# Editing a minibinder against a Tissierella phosphate transport regulator

The target, a phosphate transport regulator from Tissierella: MKIFIENQILEYDNDKNQINNILMEIDGIIQKSSKTLSHMVIDCNEIVGDYYDYFLNNIKNINKIEVILLTYKELIEDILLSTLSYLERTPQIIEGLANTFYKNPTNESWNDLNDLFGGISWIIDTFTSIDRDHRLKDTISNYEYWNLYAKDVFLLKEILENMDEVLSNNDYVSIADILSYEIASIFREMAEKLSNIVNLGEELHDFN

The starting binder, a 71-residue minibinder: SSSSSSAIAALLLLQLYLLRLAARIFFRSSDGGGGDSEESRRRRRRELAALREEQAEAEAELEEAEREERR

The predicted pose of the binder on its target:
Amino acid sequence: MKIFIENQILEYDNDKNQINNILMEIDGIIQKSSKTLSHMVIDCNEIVGDYYDYFLNNIKNINKIEVILLTYKELIEDILLSTLSYLERTPQIIEGLANTFYKNPTNESWNDLNDLFGGISWIIDTFTSIDRDHRLKDTISNYEYWNLYAKDVFLLKEILENMDEVLSNNDYVSIADILSYEIASIFREMAEKLSNIVNLGEELHDFN
Amino acid sequence: SSSSSSAIAALLLLQLYLLRLAARIFFRSSDGGGGDSEESRRRRRRELAALREEQAEAEAELEEAEREERR
Repeated sequence: MKIFIENQILEYDNDKNQINNILMEIDGIIQKSSKTLSHMVIDCNEIVGDYYDYFLNNIKNINKIEVILLTYKELIEDILLSTLSYLERTPQIIEGLANTFYKNPTNESWNDLNDLFGGISWIIDTFTSIDRDHRLKDTISNYEYWNLYAKDVFLLKEILENMDEVLSNNDYVSIADILSYEIASIFREMAEKLSNIVNLGEELHDFN
Repeated sequence: SSSSSSAIAALLLLQLYLLRLAARIFFRSSDGGGGDSEESRRRRRRELAALREEQAEAEAELEEAEREERR
């Protein structure tokens, strides 16, 4: 098989005993690059994570591997774009979820609420990871908007604390009120502030 | 830069990498809503739980590295 990484070509036999050597050499090149792994394209299939298991299951059939790396700036930009996309599309979903709690929540309503809490935890964790590194702040344009976004993240944390009490009391109307009037609203505000940080070439697409 | 500073930078990148993987799992769900995706939802929850364990380990290593640099 041939492995393309950072303008290098590695060649290995399609042998299960080589899998650890392959991954160790790839990791060594990544560490020297000061970049991070994005994903691998293996025979035109985009593979994200669980690489040892993928190699183990497919080793006899692999012909070409392309190892895709991201710079630190590219990684931050990708994360912020994903956050913005989630914040933009989720408020309407939250409002629909709130309506089920006003009427009669189902098992799906509770599963959707749990998934929402997972998404909120992810937003808070990504904010914390980006904000704790002062070098990362030099990568973000419009730092004033980052501070406004940060205030909304702290308010979101407070909203979650209030939700814990309401959940303990099985107060479905209050769950729905927090969802529709607080969480959906703060998501829209966070999306607005984050959109002023993310600098993409969308203006060129409009031409004028 | 010291070796502690390089370790902190590497651990911060690892945290962001793990968070990016978690986002891809959240955004992989495109089943259009319906109860027929319960197995898919369980698989996602399992994958996210595994990533949260890795995130907790990376956080612990980062805290130790930051403590070492201050000393």

The target's site is a helical surface bearing Leu75, Ile79 and Trp122, with the acids Asp78 and Asp115. A strand carrying Thr36 and Ser38 borders it, as does a loop running from Asp133 to Arg135. The binder's first helix lies along this surface, and its second reaches the target's Asp115 and Arg132.

Every structure and outcome here is computed, and none is measured. Edits are always to the binder, and each mutant is made from the best design so far, called the template, and compared with it.

## 1. A9I/A23I

Problem: Where does A9I/A23I land relative to the template?

Solution: Far below it, with no reliable pose predicted. In the template, Ala9 grazes the target's Arg135 and Ala23 rests against the target's Trp122. A branched isoleucine may crowd that ring, though either edit could be responsible.

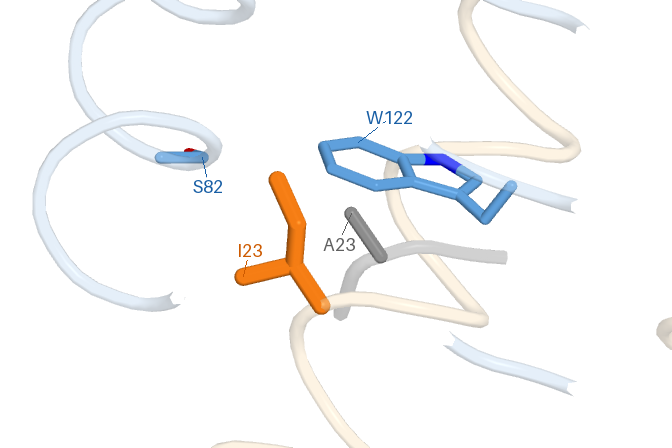
A23I near the target's Ser82 and Trp122, with the mutant laid onto the template's pose, the old side chain gray, the new one orange and target residues blue. These views use one predicted model apiece and draw its polar contacts as dashes; a bond that most other predictions lack is treated as absent in the text.

## 2. A9S/L13T

Problem: Is predicted binding enhanced by A9S/L13T?

Solution: Yes, enhanced. Ala9 and Leu13 hardly reach the target, whereas Ser9 makes a backbone hydrogen bond with its Arg135, and Thr13 hydrogen-bonds to the same arginine while touching the target's Thr36. Binder Leu16 also gains the target's Tyr72. Small polar residues seem to suit this polar edge, and both edits enter the template.

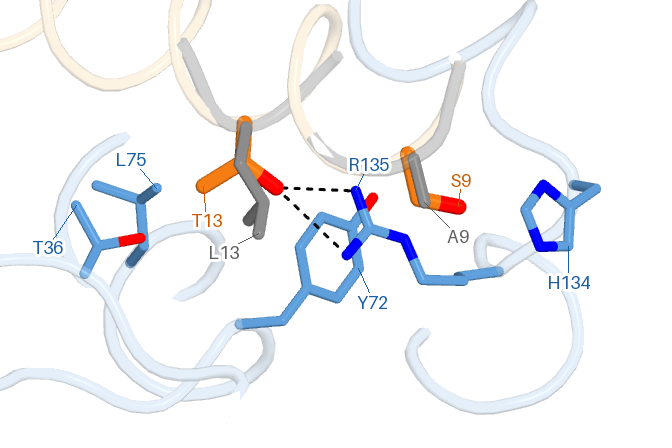
L13T and A9S with the target's Thr36, Tyr72, Leu75, His134 and Arg135.

## 3. T13L/R20L/A23F/R52M

Problem: Might T13L/R20L/A23F/R52M be expected to bind more poorly?

Solution: Yes, much more poorly, and no dependable pose emerges. Leucines can keep neither Thr13's hydrogen bond to the target's Arg135 nor Arg20's salt bridge to its Asp78. Phe23 adds bulk beside the target's Trp122, while Arg52 has little contact to lose. The blame cannot be divided.

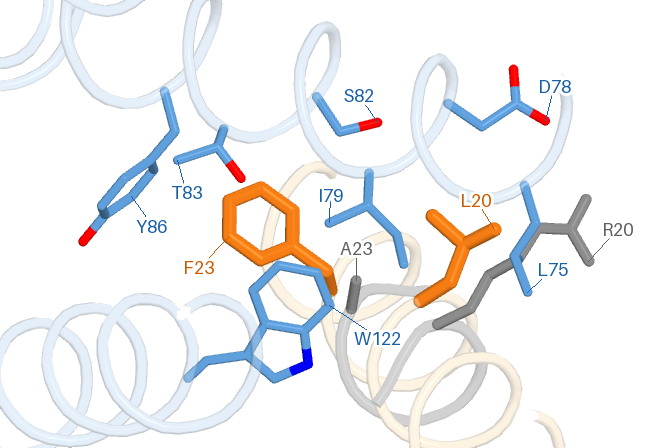
R20L and A23F with target residues including Asp78, Ile79 and Trp122.

## 4. S9N/R20I/L21Y/F27V

Problem: Is S9N/R20I/L21Y/F27V a poorer predicted binder than the template?

Solution: Yes, far poorer, with its placement uncertain. Arg20 again loses the charge that pairs with the target's Asp78, and valine replaces the Phe27 ring that lies against the target's Tyr86 and Trp122. Both losses plausibly matter, but the edits at Ser9, bonded to the target's Arg135, and at the marginal Leu21 may contribute.

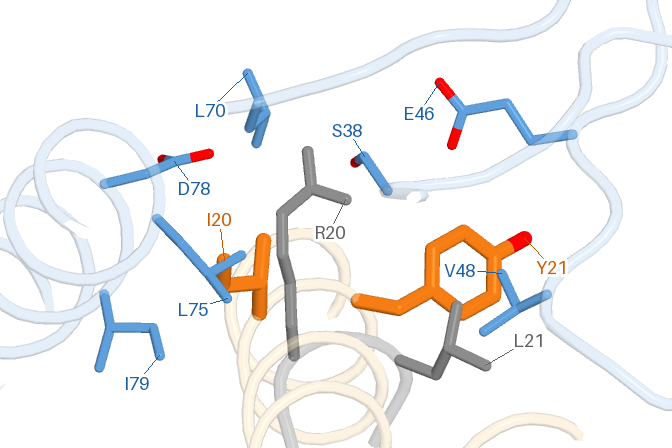
R20I and L21Y with target residues including Val48, Leu75 and Asp78.

## 5. A23V/R41H/R45H

Problem: Does the model have the binder binding better with A23V/R41H/R45H?

Solution: No, much worse, and it finds no convincing pose. The template's Arg41 forms salt bridges with the target's Glu108, Asp112 and Asp115, which a shorter, mostly neutral histidine is unlikely to replace. Arg45 only brushes the target's Asn111. Val23 adds branching beside the target's Trp122, another possible cause.

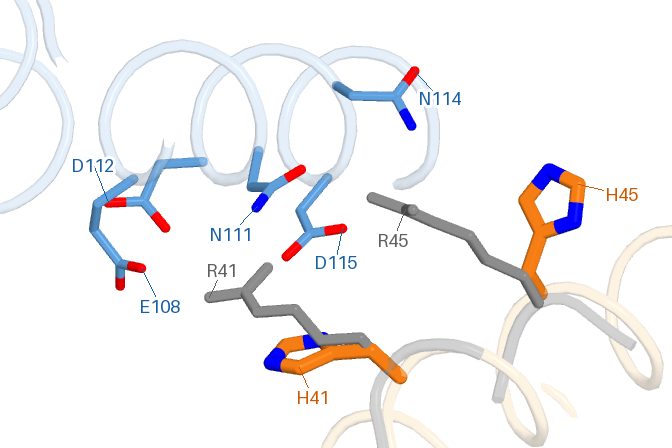
R41H and R45H, laid onto the template's pose, near the target's Glu108, Asn111, Asp112 and Asp115.

## 6. L12Q/Y17L/F26L

Problem: What does L12Q/Y17L/F26L do to predicted affinity?

Solution: Affinity increases. Leu12 merely leans on the target's Arg132 and Asp133, but Gln12 hydrogen-bonds to the Arg132 backbone and to His134. Leu17 adds the target's Leu75 to its contacts, and Leu26 adds Trp122. Polar pairing at the loop and a closer nonpolar fit may both help. All three edits are carried forward.

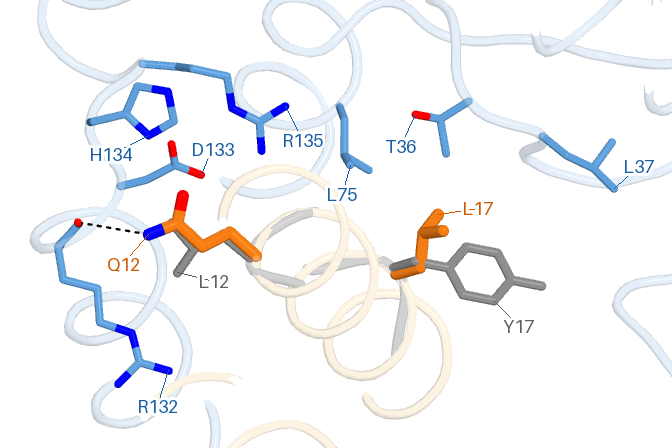
L12Q and Y17L with target residues including Thr36, Leu75, Arg132 and His134.

## 7. A23W/L26Q/R41L

Problem: Where does A23W/L26Q/R41L fall against the template?

Solution: Below it in predicted binding. Trp23 reaches beyond the target's Trp122 to Ser82 and Tyr86, but the pose shifts and binder residues 26 and 27 both lose Trp122. Leu41 gives up the salt bridges to the target's Asp112 and Asp115. The extra aromatic contact apparently fails to cover these losses.

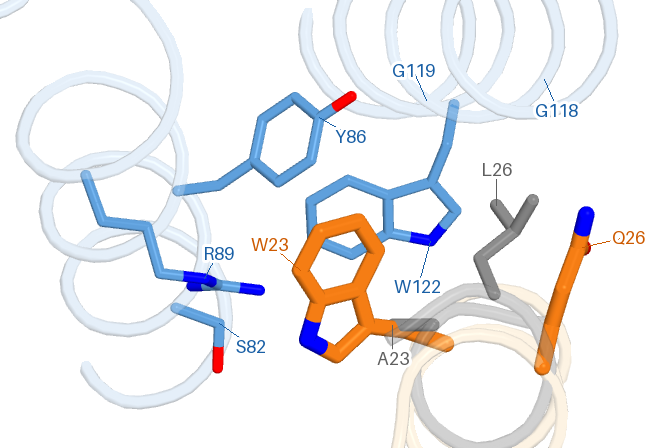
A23W and L26Q with target residues including Ser82, Tyr86, Gly118 and Trp122.

## 8. R44V/L62F

Problem: Does R44V/L62F enhance modelled binding?

Solution: No, it is greatly diminished, and the binder cannot be placed with confidence. Valine cannot keep Arg44's salt bridge to the target's Asp115, and phenylalanine may fit poorly where Leu62 meets the target's Arg132. Either could explain the drop.

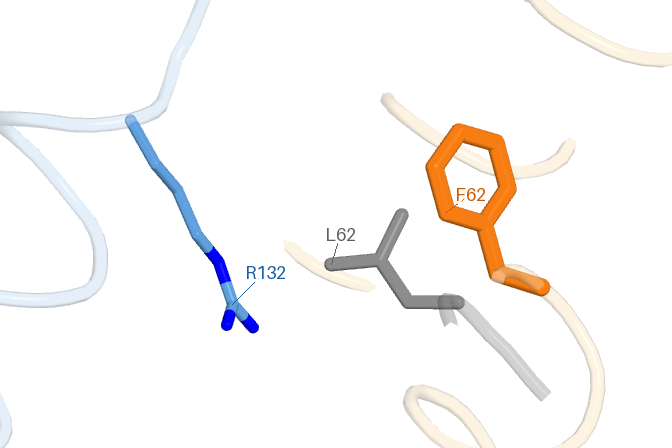
L62F beside the target's Arg132, with the mutant laid onto the template's pose.

## 9. R20F/A23R/R52Q

Problem: Should we expect poorer binding from R20F/A23R/R52Q?

Solution: Yes, far poorer binding is expected. Phe20 lies against the target's Leu75, Asp78 and Ile79, but lacks the arginine's hydrogen bond to target Ser38 and salt bridge to Asp78. Covering a carboxylate without pairing it is probably costly. Arg23 extends to the target's Ser82, Gln52 has no lasting contact, and binder Arg41 loses the target's Asp112.

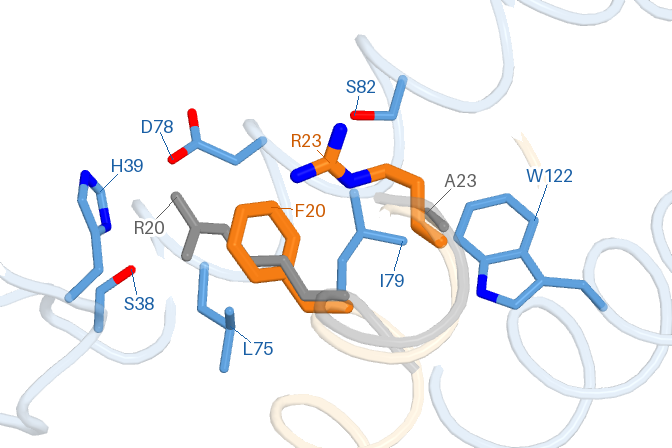
R20F and A23R with target residues including Ser38, Asp78, Ser82 and Trp122.

## 10. Q12S/L19E/R45E

Problem: Is Q12S/L19E/R45E predicted to be a poorer binder?

Solution: Yes, by a wide margin, and no trustworthy pose remains. Glu19 puts an acid where leucine lies against the target's Asp125, and Glu45 reverses a charge now paired with the target's Asp115. Repulsion is a likely cause, and Ser12 may also be too short for glutamine's bonds to the target's loop.

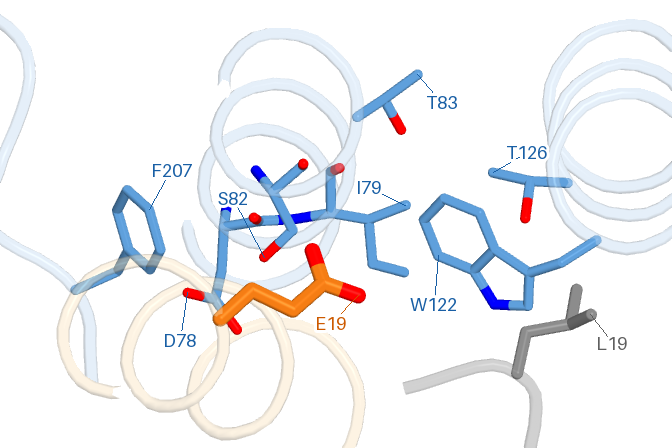
L19E, laid onto the template's pose, among target residues including Asp78, Ile79, Trp122 and Thr126.

## 11. S9Y/T13Y/L17F/R20L

Problem: Is the binder predicted to bind better with S9Y/T13Y/L17F/R20L?

Solution: No, far worse. Tyr9 and Tyr13 touch the target but lose the hydrogen bonds to its Arg135. Phe17 trades the target's Thr36 and Leu75 for Ser38, and Leu20 sits against the target's Asp78 without balancing its charge. Bulk seems a poor substitute for these polar pairings.

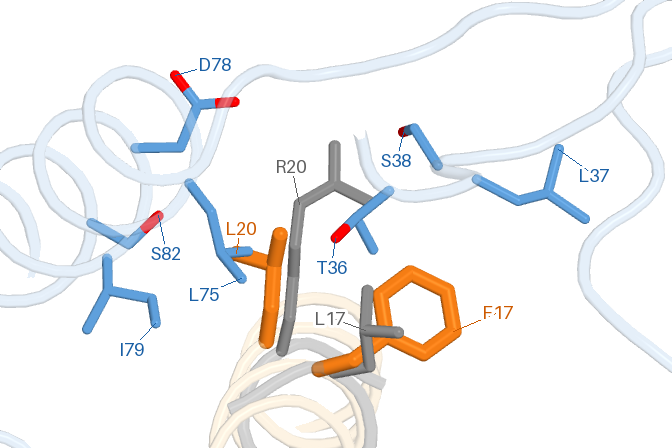
R20L and L17F with target residues including Thr36, Ser38, Leu75 and Asp78.

## 12. L21R/S37T/R45H/A58V

Problem: How does L21R/S37T/R45H/A58V affect computed affinity?

Solution: Affinity rises. Arg21 keeps leucine's contact with the target's Val48, His45 turns a salt bridge with the target's Asp115 into a hydrogen bond, and Thr37 and Val58 make no lasting target contact. Binder Gln15 gains a hydrogen bond to the target's Ser129, and Arg41 one to the Asn111 backbone, while Ser9 and Gln12 lose theirs to His134.

These exchanges do not clearly explain the gain, but they suggest that R45H alone did not sink mutant 5. All four edits join the template.

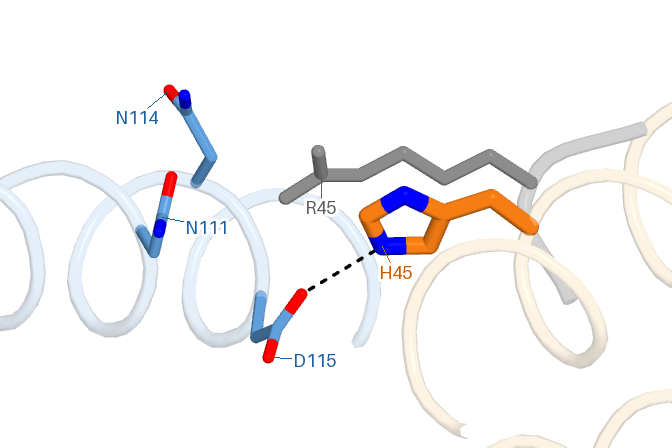
R45H with the target's Asn111, Asn114 and Asp115.

## 13. Q12L/T13L/R21I/S40R

Problem: Where does Q12L/T13L/R21I/S40R stand relative to the template?

Solution: Far beneath it, with no credible pose predicted. Restoring leucine at 12 and 13 removes the polar groups facing the target's Asp133 and Arg135, a plausible cost. Ile21 also changes the residue on the target's Val48, while Ser40 has no contact to lose.

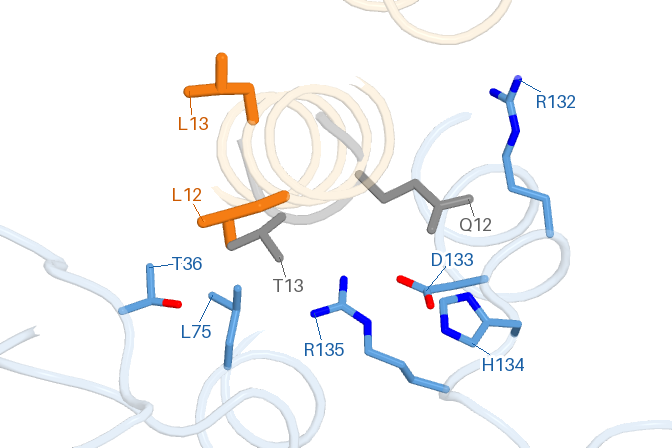
Q12L and T13L, laid onto the template's pose, near the target's Thr36, Asp133 and Arg135.

## 14. S30L/E61A

Problem: Is computed binding enhanced by S30L/E61A?

Solution: No, it is essentially unaltered. Unlike serine, Leu30 reaches the target's Tyr86 and Arg89, and binder Asp31 pairs with that arginine. Binder Phe27 loses the target's Trp122, perhaps offsetting the gain, and position 61 stays out of contact. The template stands.

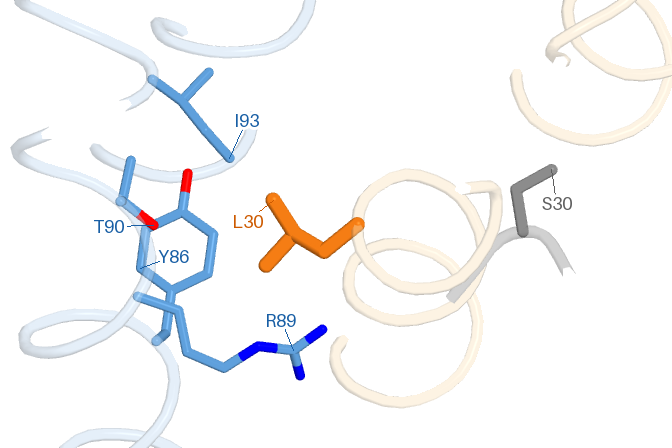
S30L near the target's Tyr86 and Arg89, with the old binder laid onto the new pose.

## 15. S5A/S30L

Problem: Might S5A/S30L be expected to bind less well?

Solution: No, binding should be similar. Leu30 and Asp31 make the same new contacts, now with a backbone hydrogen bond from Leu30 to the target's Arg89. Binder Gln15 loses the target's Ser129, and position 5 stays clear. Extending this edge again brings no evident benefit, so neither edit is kept.

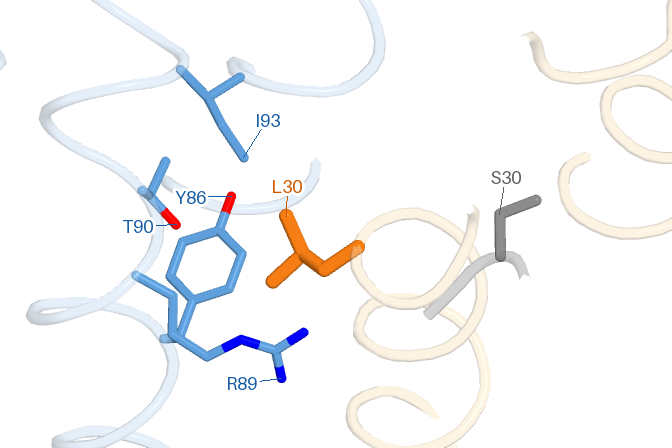
S30L with the target's Tyr86, Arg89, Thr90 and Ile93, the old binder laid onto the new pose.

## 16. L16R/E38V

Problem: Is L16R/E38V a poorer binder in the model?

Solution: Yes, a much poorer one. Leu16 nestles among the target's Tyr72, Leu75, Ile76 and Ile79, and Arg16 keeps only Leu75 of these. It bonds to the target's Ser129 and Asp133 but brings positive charge near Arg135, which loses its bonds to binder Ser9 and Thr13. Glu38 hardly touches the target, so abandoning the hydrophobic patch is the likelier cause.

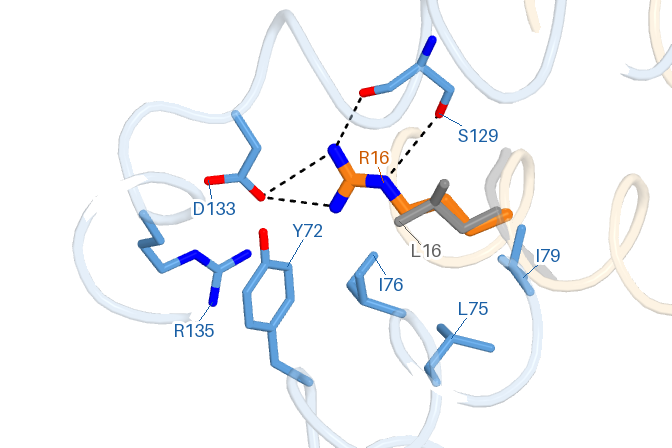
L16R with target residues including Tyr72, Leu75, Ile79, Asp133 and Arg135.

## 17. R21P/A22I

Problem: Does predicted binding improve with R21P/A22I?

Solution: No, it falls sharply, and no firm pose is found. Arg21 rests on the target's Val48, and Ala22 skims its Trp122. Proline lacks the backbone NH that a helix needs, so it may distort the main binding helix, while Ile22 may crowd the tryptophan.

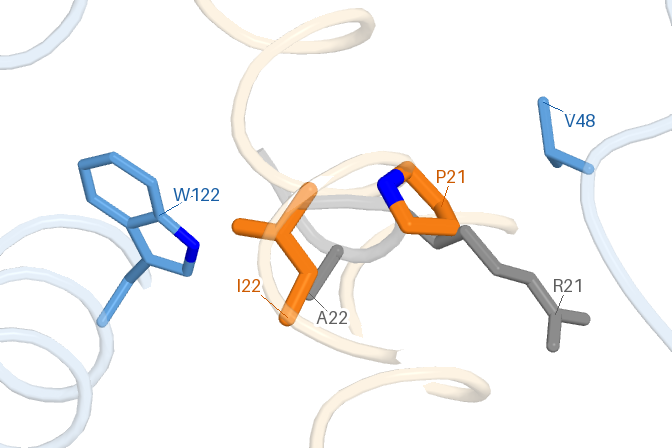
A22I and R21P with the target's Val48 and Trp122.

## 18. Q12D/R21E/A22G

Problem: What is the predicted effect of Q12D/R21E/A22G on affinity?

Solution: Affinity decreases. Asp12 still touches the target's Asp133, but now with a like charge. Glu21 slips almost off the target's Val48, and Gly22, still skimming Trp122, may loosen the helix. Binder Gln15 and Leu62 also lose their target contacts.

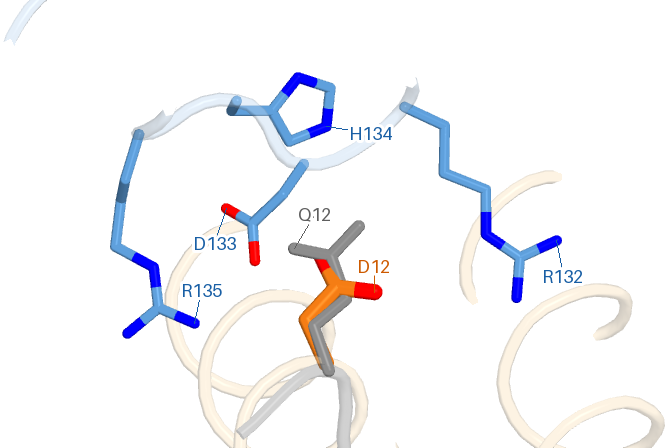
Q12D with the target's Arg132, Asp133, His134 and Arg135.

## What the target wants

Mutant 12 is the best design overall, with a confidently modelled interface and far better predicted binding than the start. It combines A9S/L13T, L12Q/Y17L/F26L and L21R/S37T/R45H/A58V.

Its sequence: SSSSSSAISALQTLQLLLLRRAARILFRSSDGGGGDTEESRRRRHRELAALREEQAEVEAELEEAEREERR

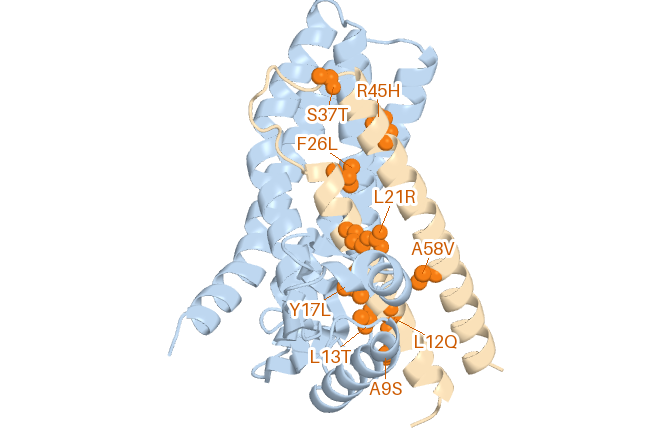
The final complex, with the target pale blue, the binder pale orange and side chains that differ from the start as orange spheres.

Because edits always come in groups, preferences at single positions are inferences. The predictions favor a nonpolar face on the binder's first helix: Leu16 and Leu17 on the patch around the target's Leu75, and Leu19, Ala23, Leu26 and Phe27 around its Trp122. Every mutant that enlarges Ala23 fares worse.

They also favor matched polar partners: binder Arg20 for the target's Asp78 and Ser38, Arg41 and Arg44 for the acidic patch around Asp115, and neutral polar residues at 9, 12 and 13 for the Arg135 loop. Binder Glu59, Leu62 and Glu66 meet the target's Arg132 in the final model, though the glutamates are untested.

The predictions disfavor hydrophobic replacements for those polar partners, arginine at 16, new acids facing the target's acids, and proline or glycine in the middle of the first helix.